A tryptophan on a strand gives this site its character: it is broad, flat and aromatic, with a glutamate and a lysine close by. How should a binder meet a surface that is greasy in one spot and charged in the next? The target is nuclear transport factor 2 from Acytosteliaceae, and the binder is a nanobody. The structures and the binding effects described here are all computed estimates, and only experiments could confirm them.

Target sequence: MSADQISRQFLEHYYNTFDADRKALAPLYTPQSVLTWEGKAIQGKDNIINHVSSLPFQNVKRRLNTLDYQPTSNGLMIMATGDLSIDGGNPMKFTHIFHLVNNAGAFNLMNEFLRLNLE

Starting design: QVQLQESGGGLVQAGGSLRLSCAASGNLTGVKLRGWYRQAPGKEREFVAGIGRRSTEYADSVKGRFTISRDNAKNTVYLQMNSLKPEDTAVYYCAAFDVEYRRWYWGQGTQVTVSS

This is the structural model for those sequences.
């Protein structure tokens, strides 16, 4: 698969899982993974899953506007931008960055940034 | 938790003006977006205006007539409504969005009635 195909399939899987059953994201993360969520660094699979599972999303609408990716020496960097609406509120722009690392033939999500662009 | 209290609603003739206020209290640390929504009888709640740290946004139906602003010292957001039309008649709700927990908070609403 090309970097383009990997990136698109990863985002589809990530967002579908995030919206349907966030705990099912757990296999992507490791004890060394870091999620920076609105500027707050959350380290480790267990802490990351606890945070995303605690979010009170009711109705989420997401539109992907741009997708960029760069192969790395042992993985892939992905940057997505788009619009996010929660519970019928006004759309908010977001930026979401993923660093996937190949570990024995499977990708792990080692570094992740999510920011709503409200600044 | 965040608490929101609206004030300033009332009855006004078409072409008139009103200024709505929304005071916020509680833990505002994650609140990065404040705004106003409205709901007319028999209609769904609709966006009116929003204010972030460095940006404002308006529904097309109110652009040029309504202005959103804030006083950070009072934790208060304002909606200046000029050139009011009967179509602006609605209950106006102030809103705040916490980005950390992705949660909306709402006031109880204030009635604005514009007579022809």

Residues are numbered sequentially along each chain as shown. The tryptophan is the target's Trp37, with Glu38 and Lys40 beside it. Nearby lie the greasy Ile86, Met92 and Leu116, and at the chain's end, Glu119. The starting design covers Trp37 mainly with its third loop, CDR3, while Arg53 in CDR2 pairs with Glu119.

What happens if the starting design takes two swaps, arginine 54 to histidine in CDR2 and valine 99 to methionine in CDR3?

Result: the pair is predicted to be very harmful, so the starting design remains the best. Arg54 makes only marginal contact with the target's Glu119, while Val99 sits against Glu38 and Leu116. With both swaps, the model finds no placement it can trust. Methionine is longer than valine and may not fit the same space, but the two swaps are not separated.

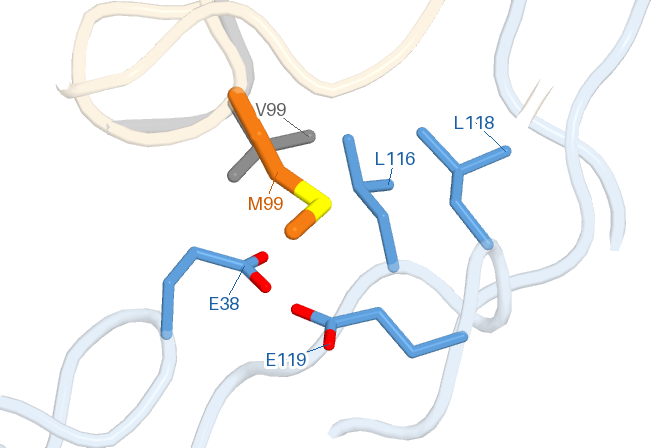
Valine 99 to methionine, with the target's Glu38, Leu116, Leu118 and Glu119; the old side chain is gray, the new one orange and the target's residues blue. Each close-up shows one of several predicted models, with close polar atoms joined by dashes; the description keeps to bonds found in a majority of the models.

Now try the starting design with valine 99 to isoleucine and arginine 102 to serine, both in CDR3. Does the loop hold?

Result: very harmful, by prediction, and nothing is carried forward. Arg102 lies along the target's Trp37, Phe57, Ile86 and Leu114, and Val99 touches Glu38 and Leu116. The new pose is too uncertain to read. Serine is much shorter than arginine and probably cannot cover that surface, though isoleucine may share the blame.

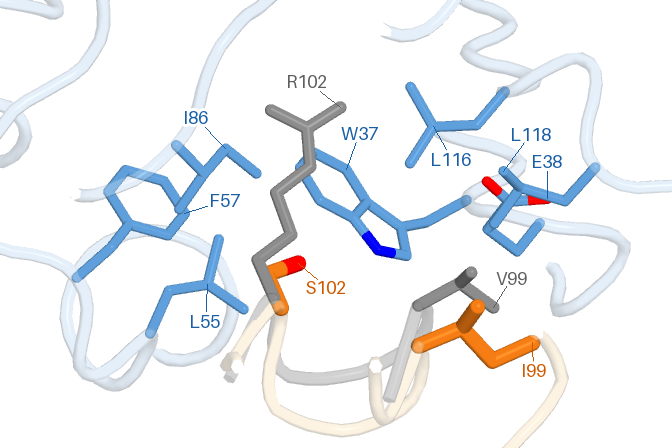
Arginine 102 to serine and valine 99 to isoleucine, near the target's Trp37, Glu38, Phe57, Ile86 and Leu116.

Can the starting design accept two conservative-looking swaps, arginine 53 to lysine in CDR2 and phenylalanine 97 to tyrosine in CDR3?

Result: this design is predicted to be very harmful, and the starting design still leads. Arg53 forms a salt bridge with the target's Glu119; Phe97 rests on Ile86, Met92 and Leu116. No reliable pose replaces these contacts. Lysine keeps the positive charge, whereas tyrosine adds a polar hydroxyl to a greasy contact, which is one possible cause.

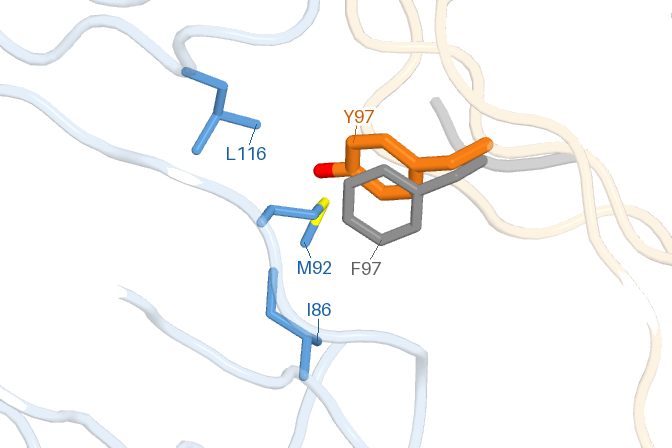
Phenylalanine 97 to tyrosine, beside the target's Ile86, Met92 and Leu116.

What if the aromatic ring grows instead: phenylalanine 97 to tryptophan, together with leucine 33 to asparagine in CDR1?

Result: again the prediction is very harmful, and the starting design stands. Leu33 and Phe97 both touch the target's Met92, and Phe97 also reaches Ile86 and Leu116. The model loses confidence in the whole arrangement. Asparagine is polar where leucine is greasy, and tryptophan is bulkier than phenylalanine; either change could plausibly disturb this patch.

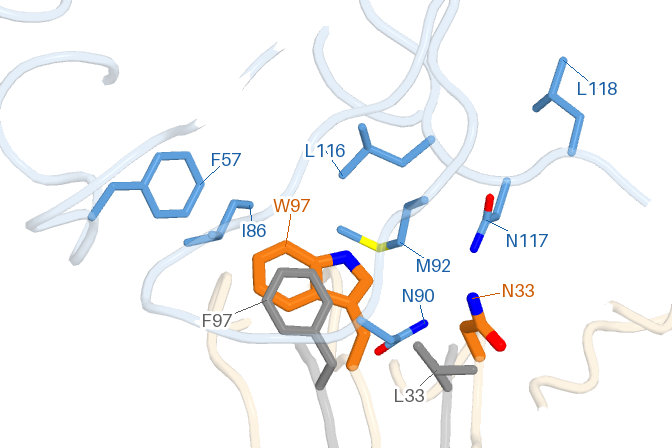
Phenylalanine 97 to tryptophan and leucine 33 to asparagine, near the target's Ile86, Met92, Leu116 and Leu118.

Next, the starting design takes glutamate 57 to leucine in CDR2 and tryptophan 104 to glutamine at the end of CDR3. Is either side chain dispensable?

Result: together the swaps are predicted to be very harmful, and neither is kept. Glu57 only grazes the target's Asn90. Trp104 does more: its side chain hydrogen-bonds to the backbone of Ile86, and it lies against Gly89. No dependable new contacts can be described. Glutamine can still hydrogen-bond but lacks the broad aromatic surface, a likely loss.

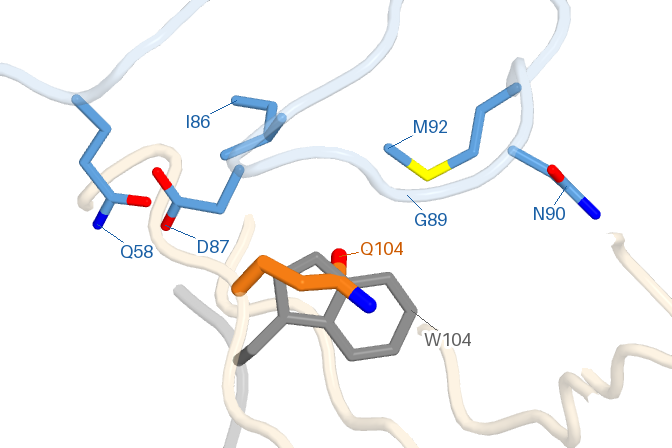
Tryptophan 104 to glutamine, with the target's Ile86, Asp87, Gly89 and Asn90 among the residues drawn.

Suppose the starting design gains a charge in CDR2, serine 55 to arginine, and loses one in CDR3, arginine 102 to leucine. Which way does it go?

Result: very helpful, according to the prediction, and both swaps are carried forward. Ser55 has no lasting contact with the target; Arg55 just reaches Glu119. Leu102 keeps Trp37, Phe57 and Ile86 but gives up Leu114, and the backbone of Val99 now hydrogen-bonds to Trp37. Uncharged leucine probably suits this greasy surface, but the pair shares the credit.

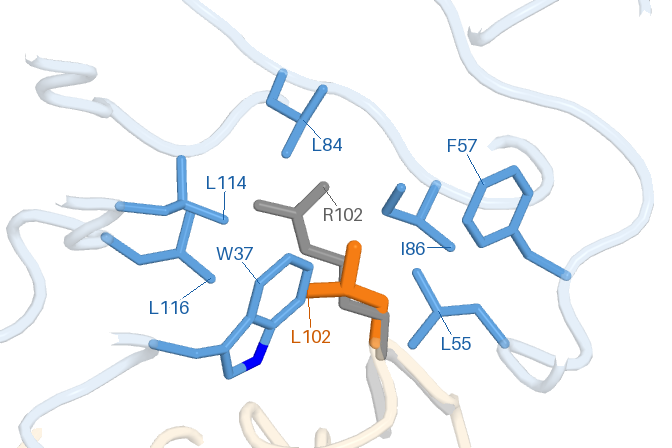
Arginine 102 to leucine, over the target's Trp37, Phe57, Ile86 and Leu114.

With Arg55 and Leu102 in place, what do phenylalanine 97 to tryptophan and tryptophan 104 to isoleucine do?

Result: the swaps are predicted to be very harmful, so the best design so far is unchanged. Phe97 covers the target's Ile86, Met92 and Leu116. Trp104 meets Ile86 and Gly89 and hydrogen-bonds to the backbone of Ile86. The new pose cannot be trusted. Isoleucine's side chain cannot hydrogen-bond, so that link at least should be lost.

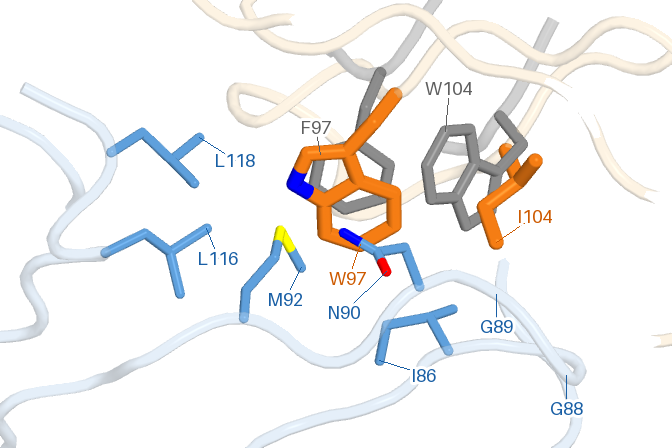
Phenylalanine 97 to tryptophan and tryptophan 104 to isoleucine, near the target's Ile86, Gly89, Met92 and Leu116.

Does shape matter when size and greasiness stay the same? Put leucine 33 to isoleucine and leucine 102 to isoleucine into the best design so far.

Result: a very harmful outcome is predicted, and both leucines stay. Leu33 touches the target's Met92 and Leu118, while Leu102 covers Trp37, Phe57 and Ile86. The model no longer settles on a clear pose. Isoleucine branches nearer the backbone than leucine, so shape may be the problem, at one position or both.

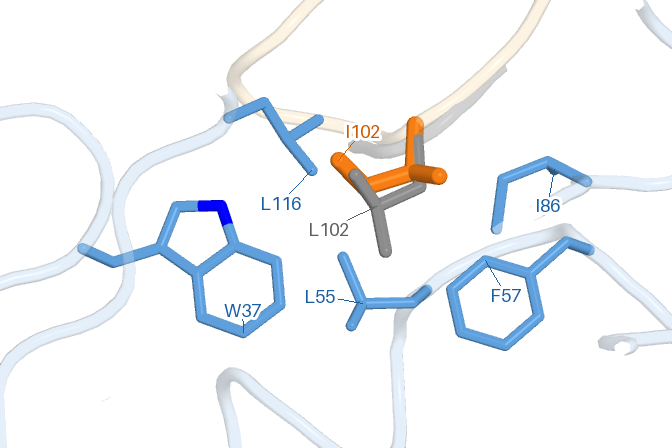
Leucine 102 to isoleucine, against the target's Trp37, Leu55, Phe57, Ile86 and Leu116.

What of glutamate 57 to histidine in CDR2, paired with arginine 103 to phenylalanine in CDR3?

Result: this design is predicted to be harmful, though less drastically, and the best design so far keeps its place. Glu57 hydrogen-bonds to the target's Asn90; His57 holds no lasting contact. Phe103 stays on Pro56, as Arg103 did. Arg55 gains contact and a backbone-to-backbone hydrogen bond with Glu119, and Tyr101 gains Pro56. The lost Asn90 bond may outweigh these gains.

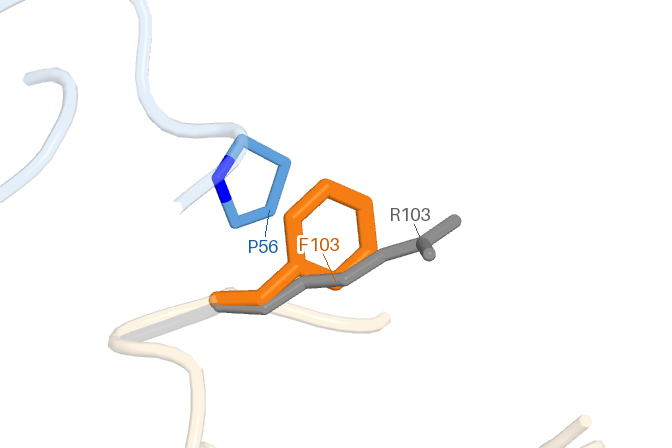
Arginine 103 to phenylalanine, beside the target's Pro56.

Could more aromatic surface help near Trp37? The best design so far takes valine 99 to phenylalanine and leucine 102 to tyrosine.

Result: very harmful, in the model's estimate, with neither ring kept. Val99 contacts the target's Glu38 and Leu116, and its backbone hydrogen-bonds to Trp37; Leu102 covers Trp37, Phe57 and Ile86. What replaces them is unclear. Both new side chains are bulkier, so crowding is a reasonable suspicion.

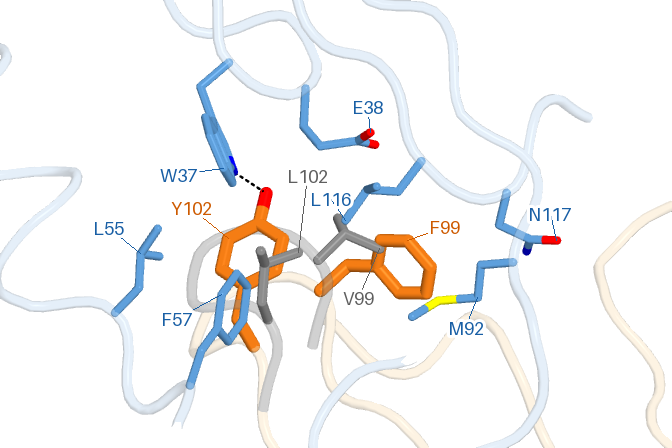
Leucine 102 to tyrosine and valine 99 to phenylalanine, near the target's Trp37, Glu38, Phe57 and Leu116.

And two tyrosines, glutamate 57 to tyrosine and valine 99 to tyrosine, in the best design so far?

Result: the prediction is very harmful, and the design is dropped, yet its contacts look rich. Tyr57 trades the bond to the target's Asn90 for one to the backbone of Leu118. Tyr99 keeps Val99's contacts and adds Leu118. Elsewhere, the binder's Lys32 pairs with Glu38 but lies near the like-charged Arg115, and Tyr37 bonds to Asn90. These contacts do not explain so large a drop.

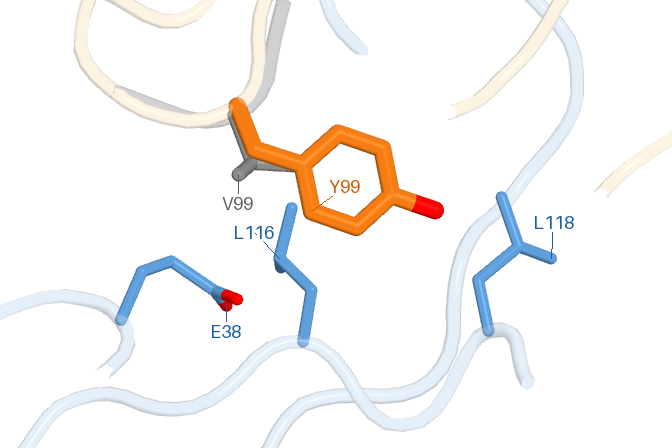
Valine 99 to tyrosine, with the target's Glu38, Leu116 and Leu118.

What if glutamate 57 merely loses its charge, becoming glutamine, while phenylalanine 97 becomes tryptophan?

Result: the combination is predicted to be very harmful, leaving the best design so far as it was. At stake are Glu57's hydrogen bond to the target's Asn90 and Phe97's cover of Ile86, Met92 and Leu116. The new positions are not confidently modelled. Tryptophan's extra bulk may be poorly accommodated, but glutamine's part is unknown.

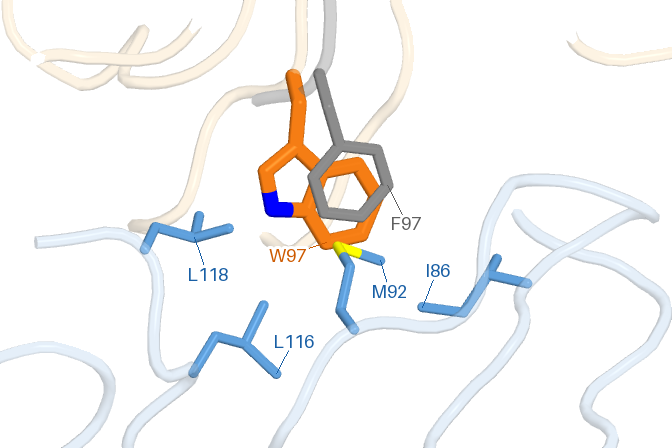
Phenylalanine 97 to tryptophan, near the target's Ile86, Met92, Leu116 and Leu118.

Consider leucine 33 to asparagine and arginine 55 to methionine in the best design so far. Is less grease in CDR1 and less charge in CDR2 tolerable?

Result: harmful, the prediction says, and both swaps are left behind. Asn33 keeps the target's Leu118 but loses Met92, perhaps because it is polar. Met55, like Arg55, only brushes Glu119. Tyr37 gains a hydrogen bond to Asn90 while Glu57 loses its own.

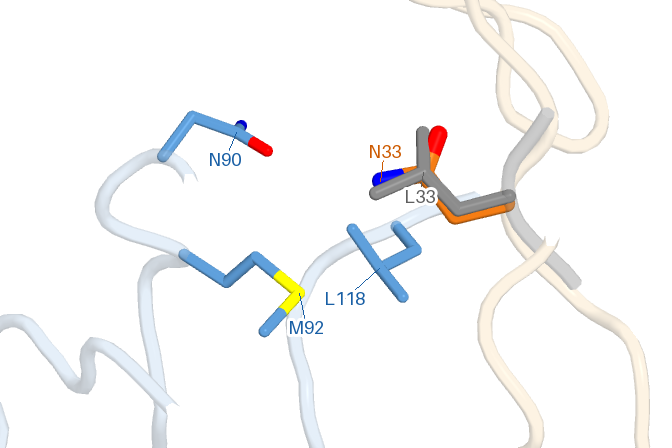
Leucine 33 to asparagine, with the target's Asn90, Met92 and Leu118.

Now give the best design so far arginine 53 to lysine and valine 99 to threonine. Does a little polarity fit beside Trp37?

Result: these swaps are predicted to be helpful, and both are carried forward. Thr99 keeps Val99's contacts and adds a hydrogen bond to the target's Glu38, a natural partner for its hydroxyl. Lys53 still touches Glu119 but loses the salt bridge, which Arg54 now makes. Arg55 bonds to the backbone of Asn117, and Tyr101 reaches His51. The gain belongs to the pair.

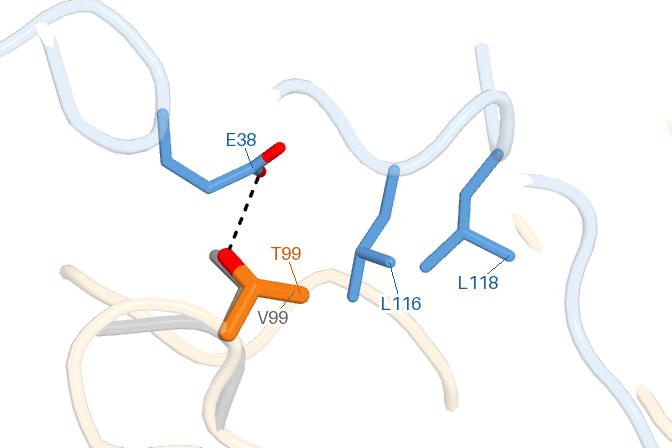
Valine 99 to threonine, beside the target's Glu38, Leu116 and Leu118.

What does the best design so far lose if threonine 99 returns to valine and glutamate 100 becomes glycine?

Result: the change is predicted to be harmful, so Thr99 and Glu100 stay. Val99 lacks the hydrogen bond to the target's Glu38. Glu100 pairs with Lys40, and its backbone bonds to Trp37 and His51; Gly100 keeps only the Trp37 bond. Arg55's bond to the backbone of Glu119 and Tyr101's contact with His51 also go. Glycine has no side chain to reach Lys40, a probable part of the loss.

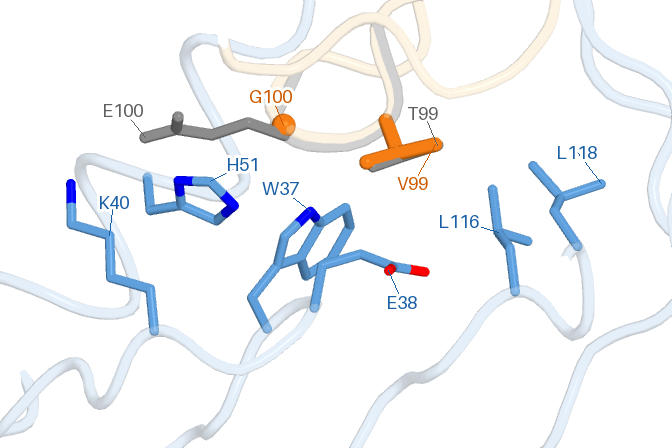
Threonine 99 to valine and glutamate 100 to glycine, near the target's Trp37, Glu38, Lys40 and His51.

Must position 100 be charged? Try glutamate 100 to methionine, with glycine 52 to alanine in CDR2, in the best design so far.

Result: helpful, by prediction, and both swaps are carried forward. Met100 gives up the salt bridge with the target's Lys40, but keeps its backbone bonds to Trp37 and His51 and lays its side chain over Trp37, Lys40 and His51. Ala52 sits firmly on Leu118, which Gly52 only grazed. Added greasy contact may explain the gain, shared between the two.

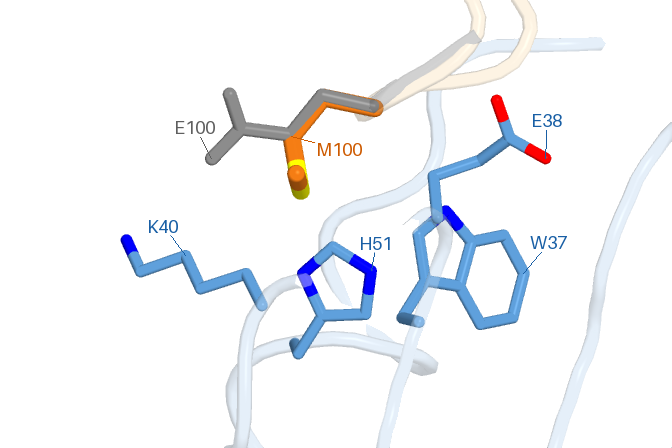
Glutamate 100 to methionine, over the target's Trp37, Glu38, Lys40 and His51.

Finally, can the best design so far take threonine 99 to serine and tyrosine 101 to isoleucine?

Result: the two swaps are predicted to be harmful, and neither is kept. Ser99 keeps its hydrogen bonds but loses the target's Leu116, plausibly because it lacks threonine's methyl group. Ile101 leaves His51 for slight contact with Leu55 and Pro56. Lys32 and Leu33 gain Leu118, but Met100 loses its backbone bond to His51, and Arg55 shifts from Glu119 to Asn117.

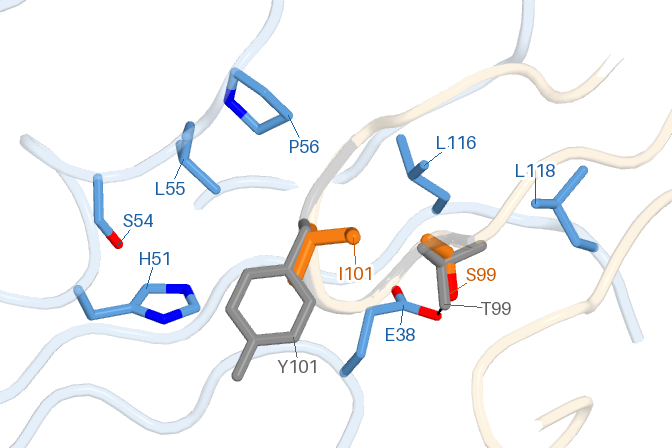
Threonine 99 to serine and tyrosine 101 to isoleucine, near the target's Glu38, His51, Leu55, Pro56 and Leu116.

The overall best is therefore the design with alanine 52, lysine 53, arginine 55, threonine 99, methionine 100 and leucine 102, predicted to be far better than the start.

Final design: QVQLQESGGGLVQAGGSLRLSCAASGNLTGVKLRGWYRQAPGKEREFVAGIAKRRTEYADSVKGRFTISRDNAKNTVYLQMNSLKPEDTAVYYCAAFDTMYLRWYWGQGTQVTVSS

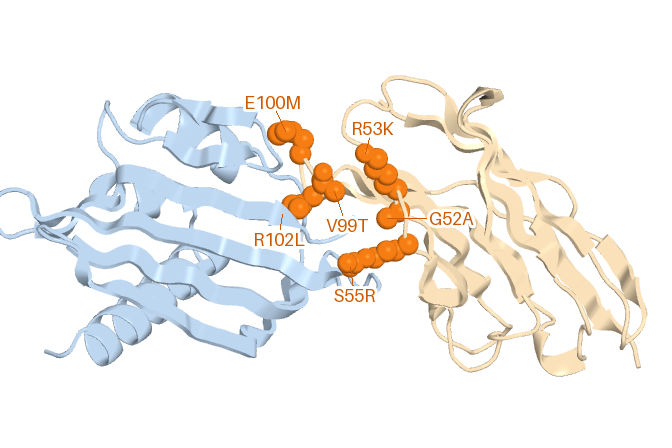
The whole final complex, with the target pale blue, the binder pale orange and the side chains that differ from the start shown as orange spheres.

So what does this target want from a binder? Around Trp37, the predictions favor leucine at 102, a greasy side chain of the right shape; serine, isoleucine and tyrosine all fare badly there, each alongside another swap. At 99 they favor small threonine, which meets both Glu38 and Leu116. Larger side chains do poorly in every pair tried, and serine may be too small. At 100, methionine's reach over Trp37, Lys40 and His51 looks better than glutamate's charge, though alanine 52 arrived with it.

For the greasy patch of Ile86 and Met92, keep phenylalanine at 97 and leucine at 33. Tyrosine or tryptophan at 97, and asparagine or isoleucine at 33, appear only in losing pairs. Keep tryptophan at 104 for Ile86 and Gly89, and tyrosine at 101 for His51.

Near Glu119, positive charge in CDR2 makes sense: lysine 53 and arginine 55 both touch it in the final model. Glutamate 57 bonds to Asn90, and no replacement tried there does well. Avoid extra bulk at 97 and 99, and polar side chains where the target is greasy. Since every design changes two positions at once, treat each of these preferences as a strong hint, not a settled rule.